The target is profilin from Naegleria, a member of a family of actin-binding proteins.

Target sequence: MSSVQLDESVLKALKEFCKNEKEILGAAIFDSNGALIVSEYKQSIPPEQLKAFTNIFFSEDDAFSSGLLLFDTLYDVHRFYPNEKPSLVYGRRNGDKSDSEGIGVLRVMDSDALCGQTLFLVTTFKLPCLTTRAITHLRDYARKYLMKSSK

Starting minibinder: QDIDELLKNGTFSKEFLERFKKYLEKDKEAYKKGEHLSDKDYAALAEMGVSKEIMLGFDDEEIDYLKSLN

Folding the sequences together gives this model.
């Protein structure tokens, strides 16, 4: 059970992120212990999968070799940017272009987080929603609702 | 032109894609070396409406999809 409490407006905004575009398959936010804070997925996320995401940013080699697992789908890691704010990793499952799904994971470091704790965000999406589109919108969400102002 | 609207609609002019493809290739090679594009390259991309943050999210495997839209 996460001790992080998010304001109702923040939770509603995540729901709107997912609703804004049908190609966004879902999104979730969880803490550094892998404890779920909020999910806009219809399926329950296996706790071990959330925990694994918290470790992805510690080792580039491990990230590329293990990939990202969500709901029995394995996504190959394509880019790993641990020093961005928020940190970013993304990839795509192998498959037919019509069946090609992408995944993005952001890490908001505790020093940047309004709540003072490290947070993780995950989203999955499919074409025609491009990776950079999904990630940019999720980054904008994180900066608006979860991160301290840099100004 | 707003790059977010282009990304939403998936409509890229052939001229934009030809110019942009050059930077996608440079970014791919830089990433292989553990590097980023130069500040000069990012400045040129910014003049095209592509911020560094947007550029970081472009996946090489989506280039063929982008080409199919034209």
């Amino acid at each position: 059970m996460s001790s992080v409490q998010l304001d109702e407006s923040v939770l509603k905004a995540l729901k709107e992120f997912c609703k804004n575009e049908k190609e966004i398959l879902g999104a979730a936010i969880f803490d550094s212990n892998g404890a779920l804070i909020v999910s806009e997925y219809k399926q329950s996320i296996p706790p071990e999968q959330l925990k694994a995401f918290t470790n992805i940013f510690f080792s580039e080699d491990d990230a590329f070799s293990s990939g990202l697992l969500l709901f029995d789908t394995l996504y190959d890691v394509h880019r790993f940017y641990p020093n961005e704010k928020p940190s970013l990793v993304y990839g795509r499952r192998n498959g037919d272009k019509s069946d090609s799904e992408g995944i993005g994971v952001l890490r908001v470091m505790d020093s940047d987080a309004l709540c003072g704790q490290t947070l993780f965000l995950v989203t999955t999406f499919k074409l025609p929603c491009l990776t950079t589109r999904a990630i940019t919108h999720l980054r904008d969400y994180a900066r608006k609702y979860l991160m301290k102002s840099s100004k | 032109q707003d790059i977010d609207e282009l990304l939403k609609n998936g409509t890229f002019s052939k001229e934009f894609l030809e110019r942009f493809k050059k930077y996608l290739e440079k970014d791919k090679e830089a990433y292989k070396k553990g590097e980023h594009l130069s500040d000069k390259d990012y400045a040129a991309l910014a003049e095209m409406g592509v911020s560094k943050e947007i550029m970081l999210g472009f996946d090489d495997e989506e280039i063929d999809y982008l080409k199919s839209l034209n």

The target's site includes strands bearing His78, Arg79, Tyr81, Tyr90 and Arg92, loops bearing Glu84 and Leu130, and a helix running from Thr131 through Arg143. All structures and outcomes here come from computation, with nothing measured.

## Mutant 1

What do Lys52Gln and Leu56Arg, both in binder helix 4, do to the starting design?

Prediction: Binding is essentially unchanged. Arg56 keeps leucine's packing against target Tyr81 and adds a salt bridge to Glu84, while Gln52 gives up a glancing contact with that glutamate. The start remains the running best.

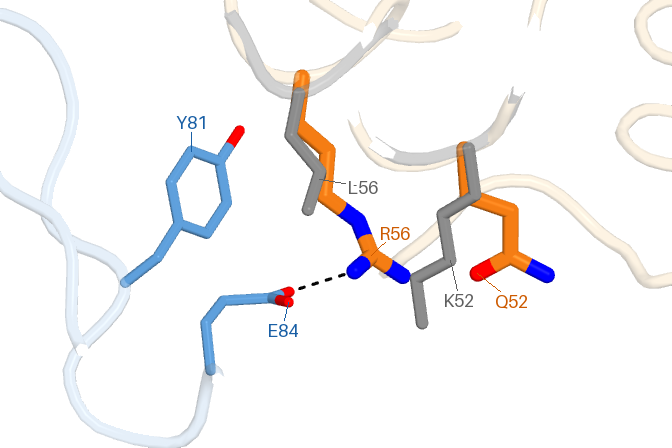
Leu56Arg and Lys52Gln with target Tyr81 and Glu84; old side chains are gray, new ones orange and target residues blue. In every panel, a dashed line is a polar contact in that particular model; the text goes by what most predictions agree on, which may be fewer bonds.

## Mutant 2

How about Lys28Arg in helix 2 with Leu56Gln?

Prediction: This mutant is predicted to bind better, and becomes the running best. Gln56 still lies against target Tyr81 and hydrogen-bonds to Glu84, plausibly a better partner for an amide than for leucine. Arg28, like lysine, only grazes target Arg79. Neither replacement is tested alone.

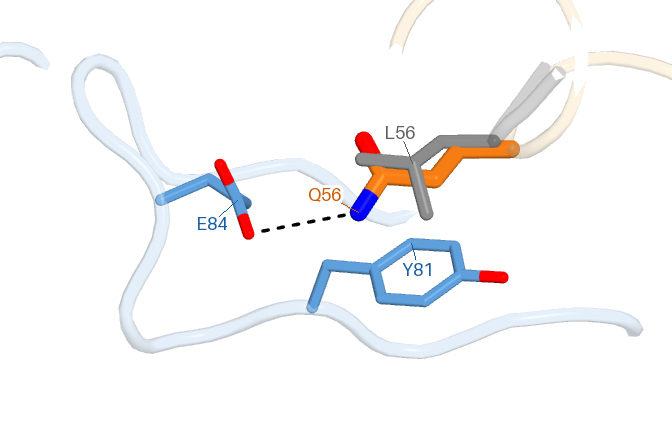
Leu56Gln with target Tyr81 and Glu84.

## Mutant 3

What follows from Glu53Asp in helix 4 and Glu62Lys in helix 5?

Prediction: Binding is reduced. Asp53 keeps the salt bridges to target Arg139 and Arg143 but nears the like-charged Asp140. Lys62 loses glutamate's bonds to target Arg92 and Thr131, suggesting that a positive charge fits poorly here.

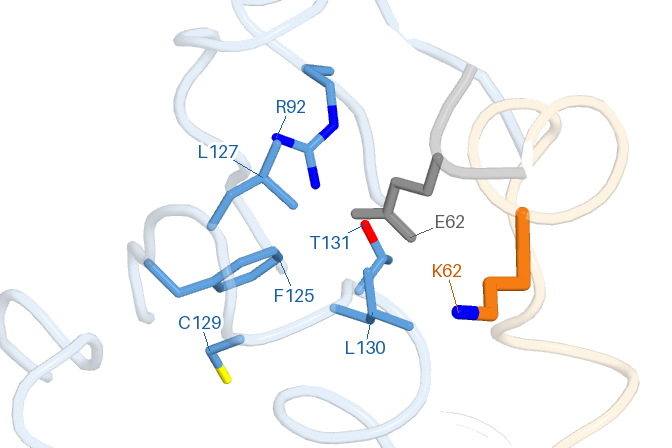
Glu62Lys with target Arg92, Leu130 and Thr131.

## Mutant 4

And Leu24Ala in helix 2 with Glu62Asp?

Prediction: The pair is computed to be favorable, and both join the running best. The shorter Asp62 gives up the salt bridge to target Arg92 but hydrogen-bonds to the backbone of both Thr131 and Thr132, where a helix's start suits a negative charge. Binder Ile3 also gains contact with target His137. Position 24 stays off the interface, though it may contribute indirectly.

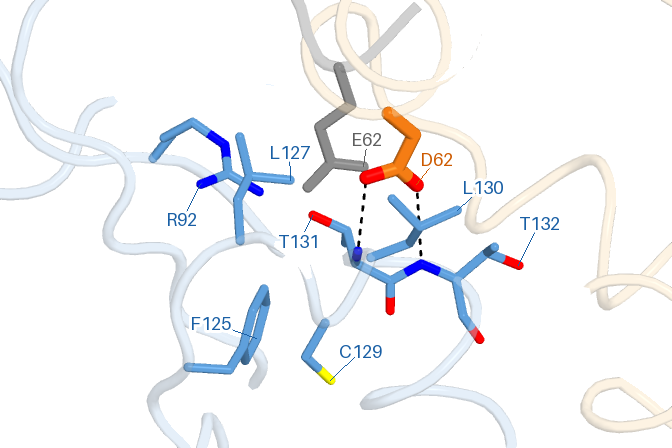
Glu62Asp with target Arg92, Thr131 and Thr132.

## Mutant 5

What happens with Asp62Glu and Leu66Ser, both in helix 5?

Prediction: This is a far poorer predicted binder, with a different pose. Both positions leave target Leu130, and Glu62 ends up beside the like-charged Glu84. Since earlier designs accommodated Glu62, losing the hydrophobic Leu66 is the likelier cause.

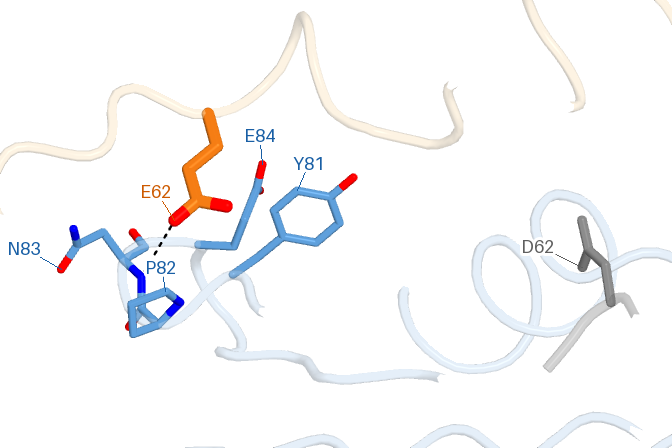
Asp62Glu with target Asn83 and Glu84, the old binder overlaid on the new pose.

## Mutant 6

How do Asp4Val in helix 1 and Phe58Tyr, in the loop after helix 4, fare?

Prediction: They are predicted to diminish binding sharply. Valine touches target Arg133 but cannot reproduce aspartate's salt bridge to it or hydrogen bond to His137. Tyr58 gains a backbone bond to target Tyr90 but loses the packing on Thr132.

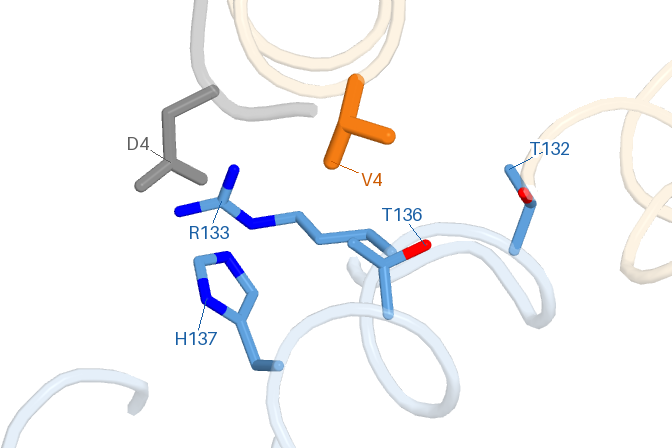
Asp4Val with target Arg133, Thr136 and His137, the old binder overlaid on the new pose.

## Mutant 7

What of Ile54Phe in helix 4 and Glu61Asp in helix 5?

Prediction: The mutant is predicted to bind worse. Phe54 adds packing on target Thr132, and Asp61 trades contact with Arg92 for a salt bridge to Lys97. Binder Ile3 loses its hold on the target helix, which may outweigh these gains.

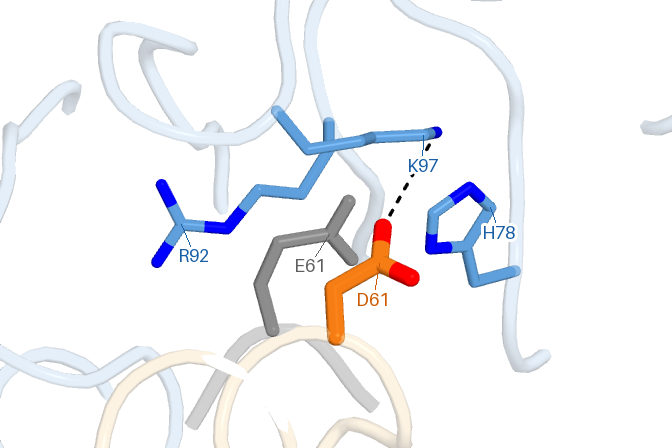
Glu61Asp with target His78, Arg92 and Lys97.

## Mutant 8

Where do Asp27Lys in helix 2 and Phe58Asn lead?

Prediction: Binding is greatly reduced, and the pose changes. Asp27 formed a salt bridge with target Arg79, which lysine would be expected to repel. Asn58 hydrogen-bonds to target Tyr90 in the new pose, but removes an aromatic ring that may support the original arrangement.

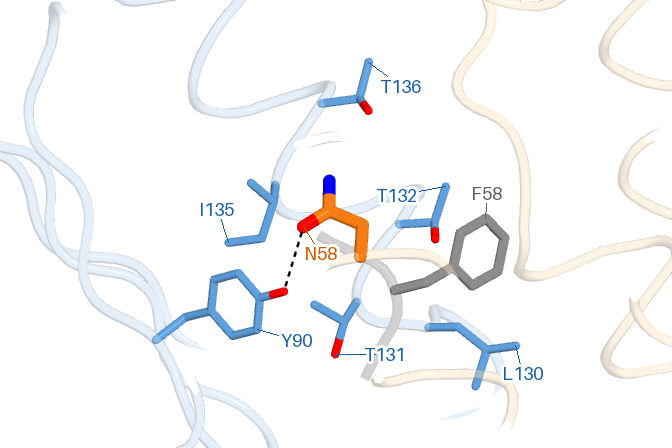
Phe58Asn with target Tyr90, Thr132 and Ile135.

## Mutant 9

What about Arg28Lys with Phe58Leu?

Prediction: The combination is computed to be unfavorable. Position 28 still only brushes target Arg79. Leu58 makes a backbone bond to target Tyr90 but no longer rests on Thr132, hinting that hydrophobicity alone cannot replace phenylalanine's shape.

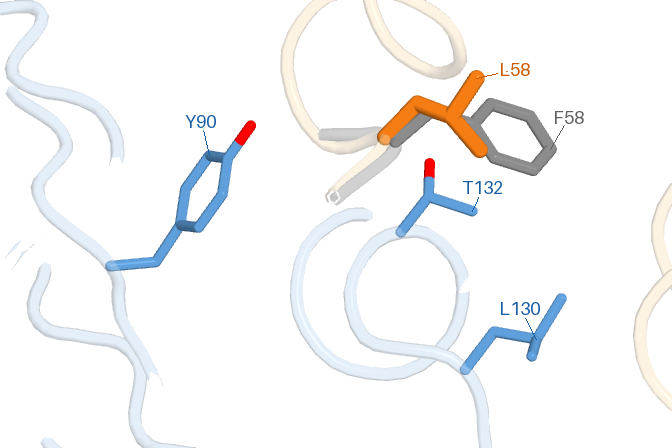
Phe58Leu with target Tyr90, Leu130 and Thr132.

## Mutant 10

How does helix 4 respond to Gln56Leu and Gly57Pro?

Prediction: This mutant is predicted to bind much worse. Leu56 forfeits the hydrogen bond to target Glu84. Pro57 keeps glycine's backbone bond to target Thr132 and adds packing there and on Ile135, but its rigid ring may strain this close approach.

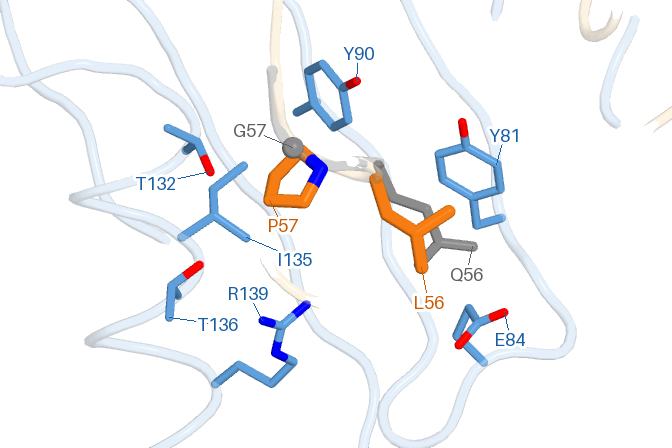
Gln56Leu and Gly57Pro with target Tyr81, Glu84, Thr132 and Ile135.

## Mutant 11

And if Gly57Pro comes with Glu47Lys in helix 3?

Prediction: Binding is again greatly reduced. Position 47 makes no lasting target contact with either side chain, and Pro57 presses on target Thr132 and Ile135 as before. The repeat points toward proline as the cause.

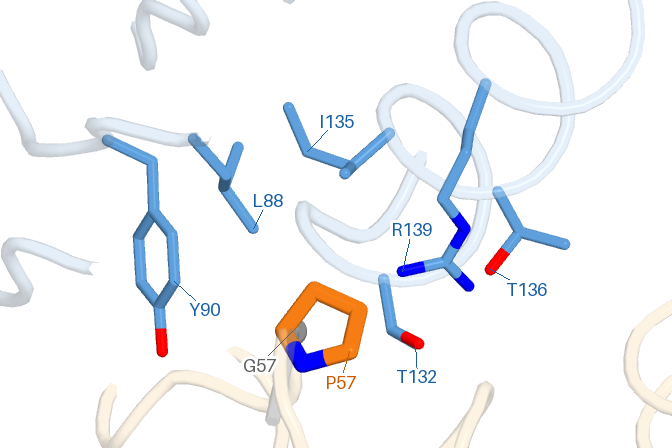
Gly57Pro with target Thr132 and Ile135.

## Mutant 12

What comes of Ile3Leu in helix 1 with Glu61Asp?

Prediction: The result is a poorer predicted binder. Asp61 still touches target Arg92, but Leu3 loses isoleucine's packing on Arg133, Thr136 and His137. The side chain's branching may matter here.

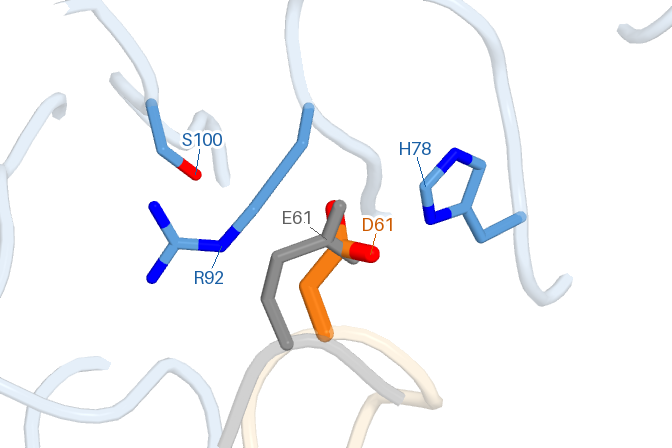
Glu61Asp with target His78, Arg92 and Ser100.

## Mutant 13

What do Ile54Val and Asp59Glu, in the loop before helix 5, bring?

Prediction: They are computed to be strongly unfavorable. Val54 retains the backbone bond to target Thr132. Glu59 keeps aspartate's bonds to target His78 and Arg92 and adds a bond to Thr131, though it packs less on His78. These modest changes do not explain so large a drop.

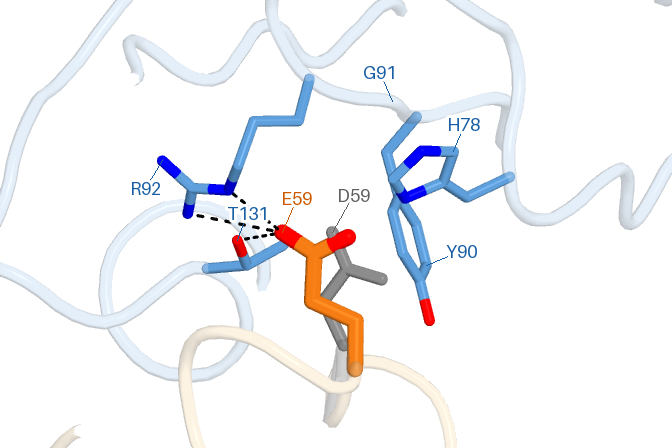
Asp59Glu with target His78, Tyr90, Arg92 and Thr131.

## Mutant 14

How about Ile3Leu with Arg28Asp?

Prediction: Binding is reduced. Asp28 turns a marginal contact with target Arg79 into a salt bridge, but Leu3 again loses touch with the target helix, and that loss may dominate.

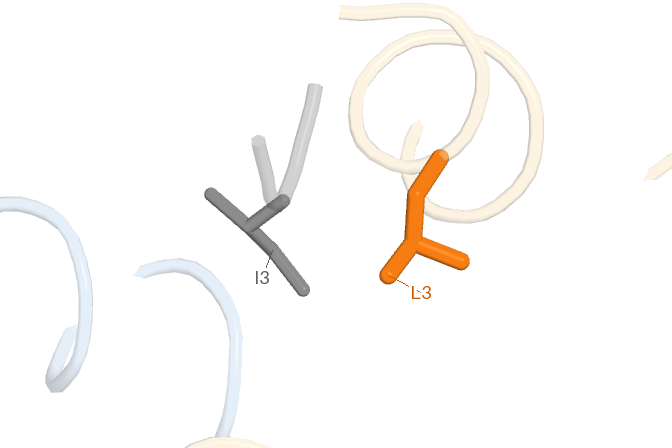
Ile3Leu, with the old binder overlaid on the new pose and no target residue near enough to draw.

## Mutant 15

What follows from Leu7Ile in helix 1 and Tyr65Phe in helix 5?

Prediction: The pair is predicted to diminish binding. Ile7 keeps target Leu130 but loses Arg133, while Phe65 keeps Leu127 and Pro128 but loses Leu130. Even conservative replacements seem able to loosen this packing.

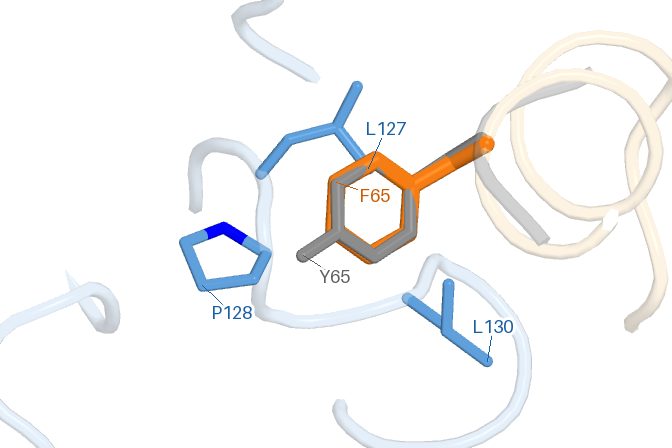
Tyr65Phe with target Leu127, Pro128 and Leu130.

## Mutant 16

What if Asp59Glu and Glu61Asp come together?

Prediction: This is a much poorer predicted binder. Glu59 keeps its polar partners, while Asp61 scarcely reaches target Arg92. Both mutants carrying Glu59 fall steeply, suggesting that its extra length fits badly between target His78, Tyr90 and Thr131.

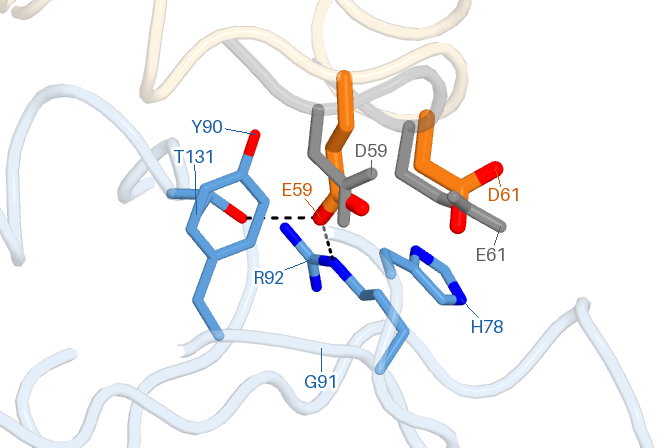
Asp59Glu and Glu61Asp with target His78, Tyr90, Arg92 and Thr131.

## Mutant 17

How do Tyr31Lys in helix 2 and Tyr65Lys fare?

Prediction: The mutant is predicted to bind far worse. Lys31 loses tyrosine's packing on target Phe64 and Tyr81 and its bond to the Phe80 backbone, and puts positive charge beside Arg79. Lys65 loses target Leu127 and Pro128. Flexible, charged chains probably cover these surfaces less well than rings.

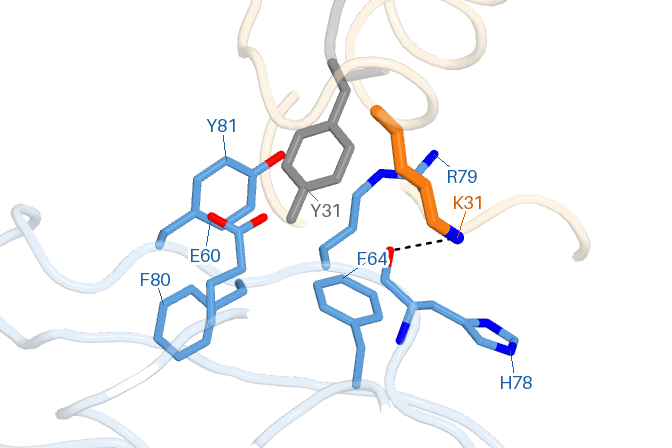
Tyr31Lys with target Phe64, Arg79, Phe80 and Tyr81.

## Mutant 18

What do Gln56Arg and Tyr65Phe do?

Prediction: They are computed to be unfavorable. Arg56 turns the hydrogen bond to target Glu84 into a salt bridge, and this time Phe65 keeps all of tyrosine's packing partners. Binder Ile3 loses target His137, but the contacts offer no clear explanation.

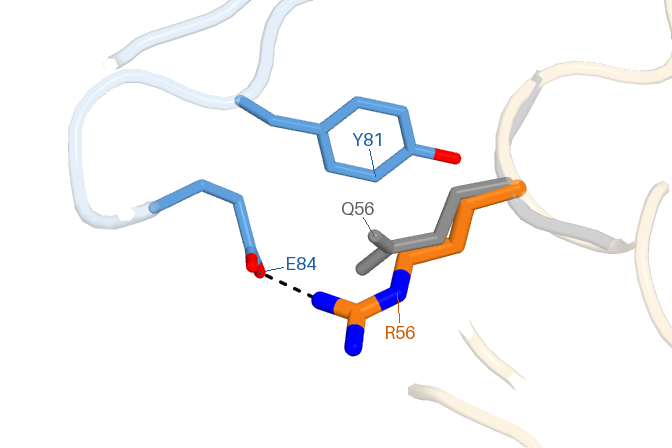
Gln56Arg with target Tyr81 and Glu84.

## The best design and what the target wants

Mutant 4 is the best predicted binder overall, carrying Leu24Ala, Lys28Arg, Leu56Gln and Glu62Asp.

Final sequence: QDIDELLKNGTFSKEFLERFKKYAEKDREAYKKGEHLSDKDYAALAEMGVSKEIMQGFDDEDIDYLKSLN

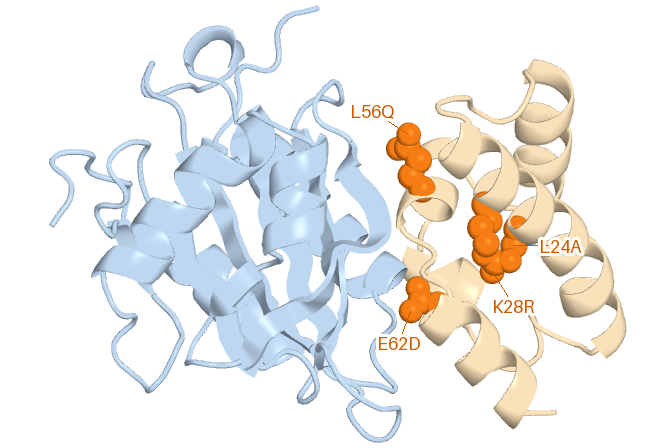
The final complex, with the target pale blue, the binder pale orange and the replaced side chains as orange spheres.

Because replacements came in pairs, preferences at single positions are inferences. At the center, the predictions favor binder Gly57 against target Thr132, with Phe58 beside it and Gln56 reaching target Tyr81 and Glu84. They favor short acidic side chains nearby: Asp59 facing target His78 and Arg92, and Asp62 at the backbone of Thr131 and Thr132. Binder Asp4, Asp27 and Glu53 pair with target Arg133, Arg79 and Arg143, respectively.

Around these, the predictions favor well-fitted hydrophobic and aromatic groups: binder Ile3 on the target helix, Tyr31 on target Phe64 and Tyr81, and Leu7, Tyr65 and Leu66 around target Leu130.

They disfavor proline at binder position 57, glutamate at 59, leucine at 3, serine at 66, replacing Phe58, and lysine in place of the interface acids or tyrosines. An added salt bridge or contact is no guarantee of better predicted binding.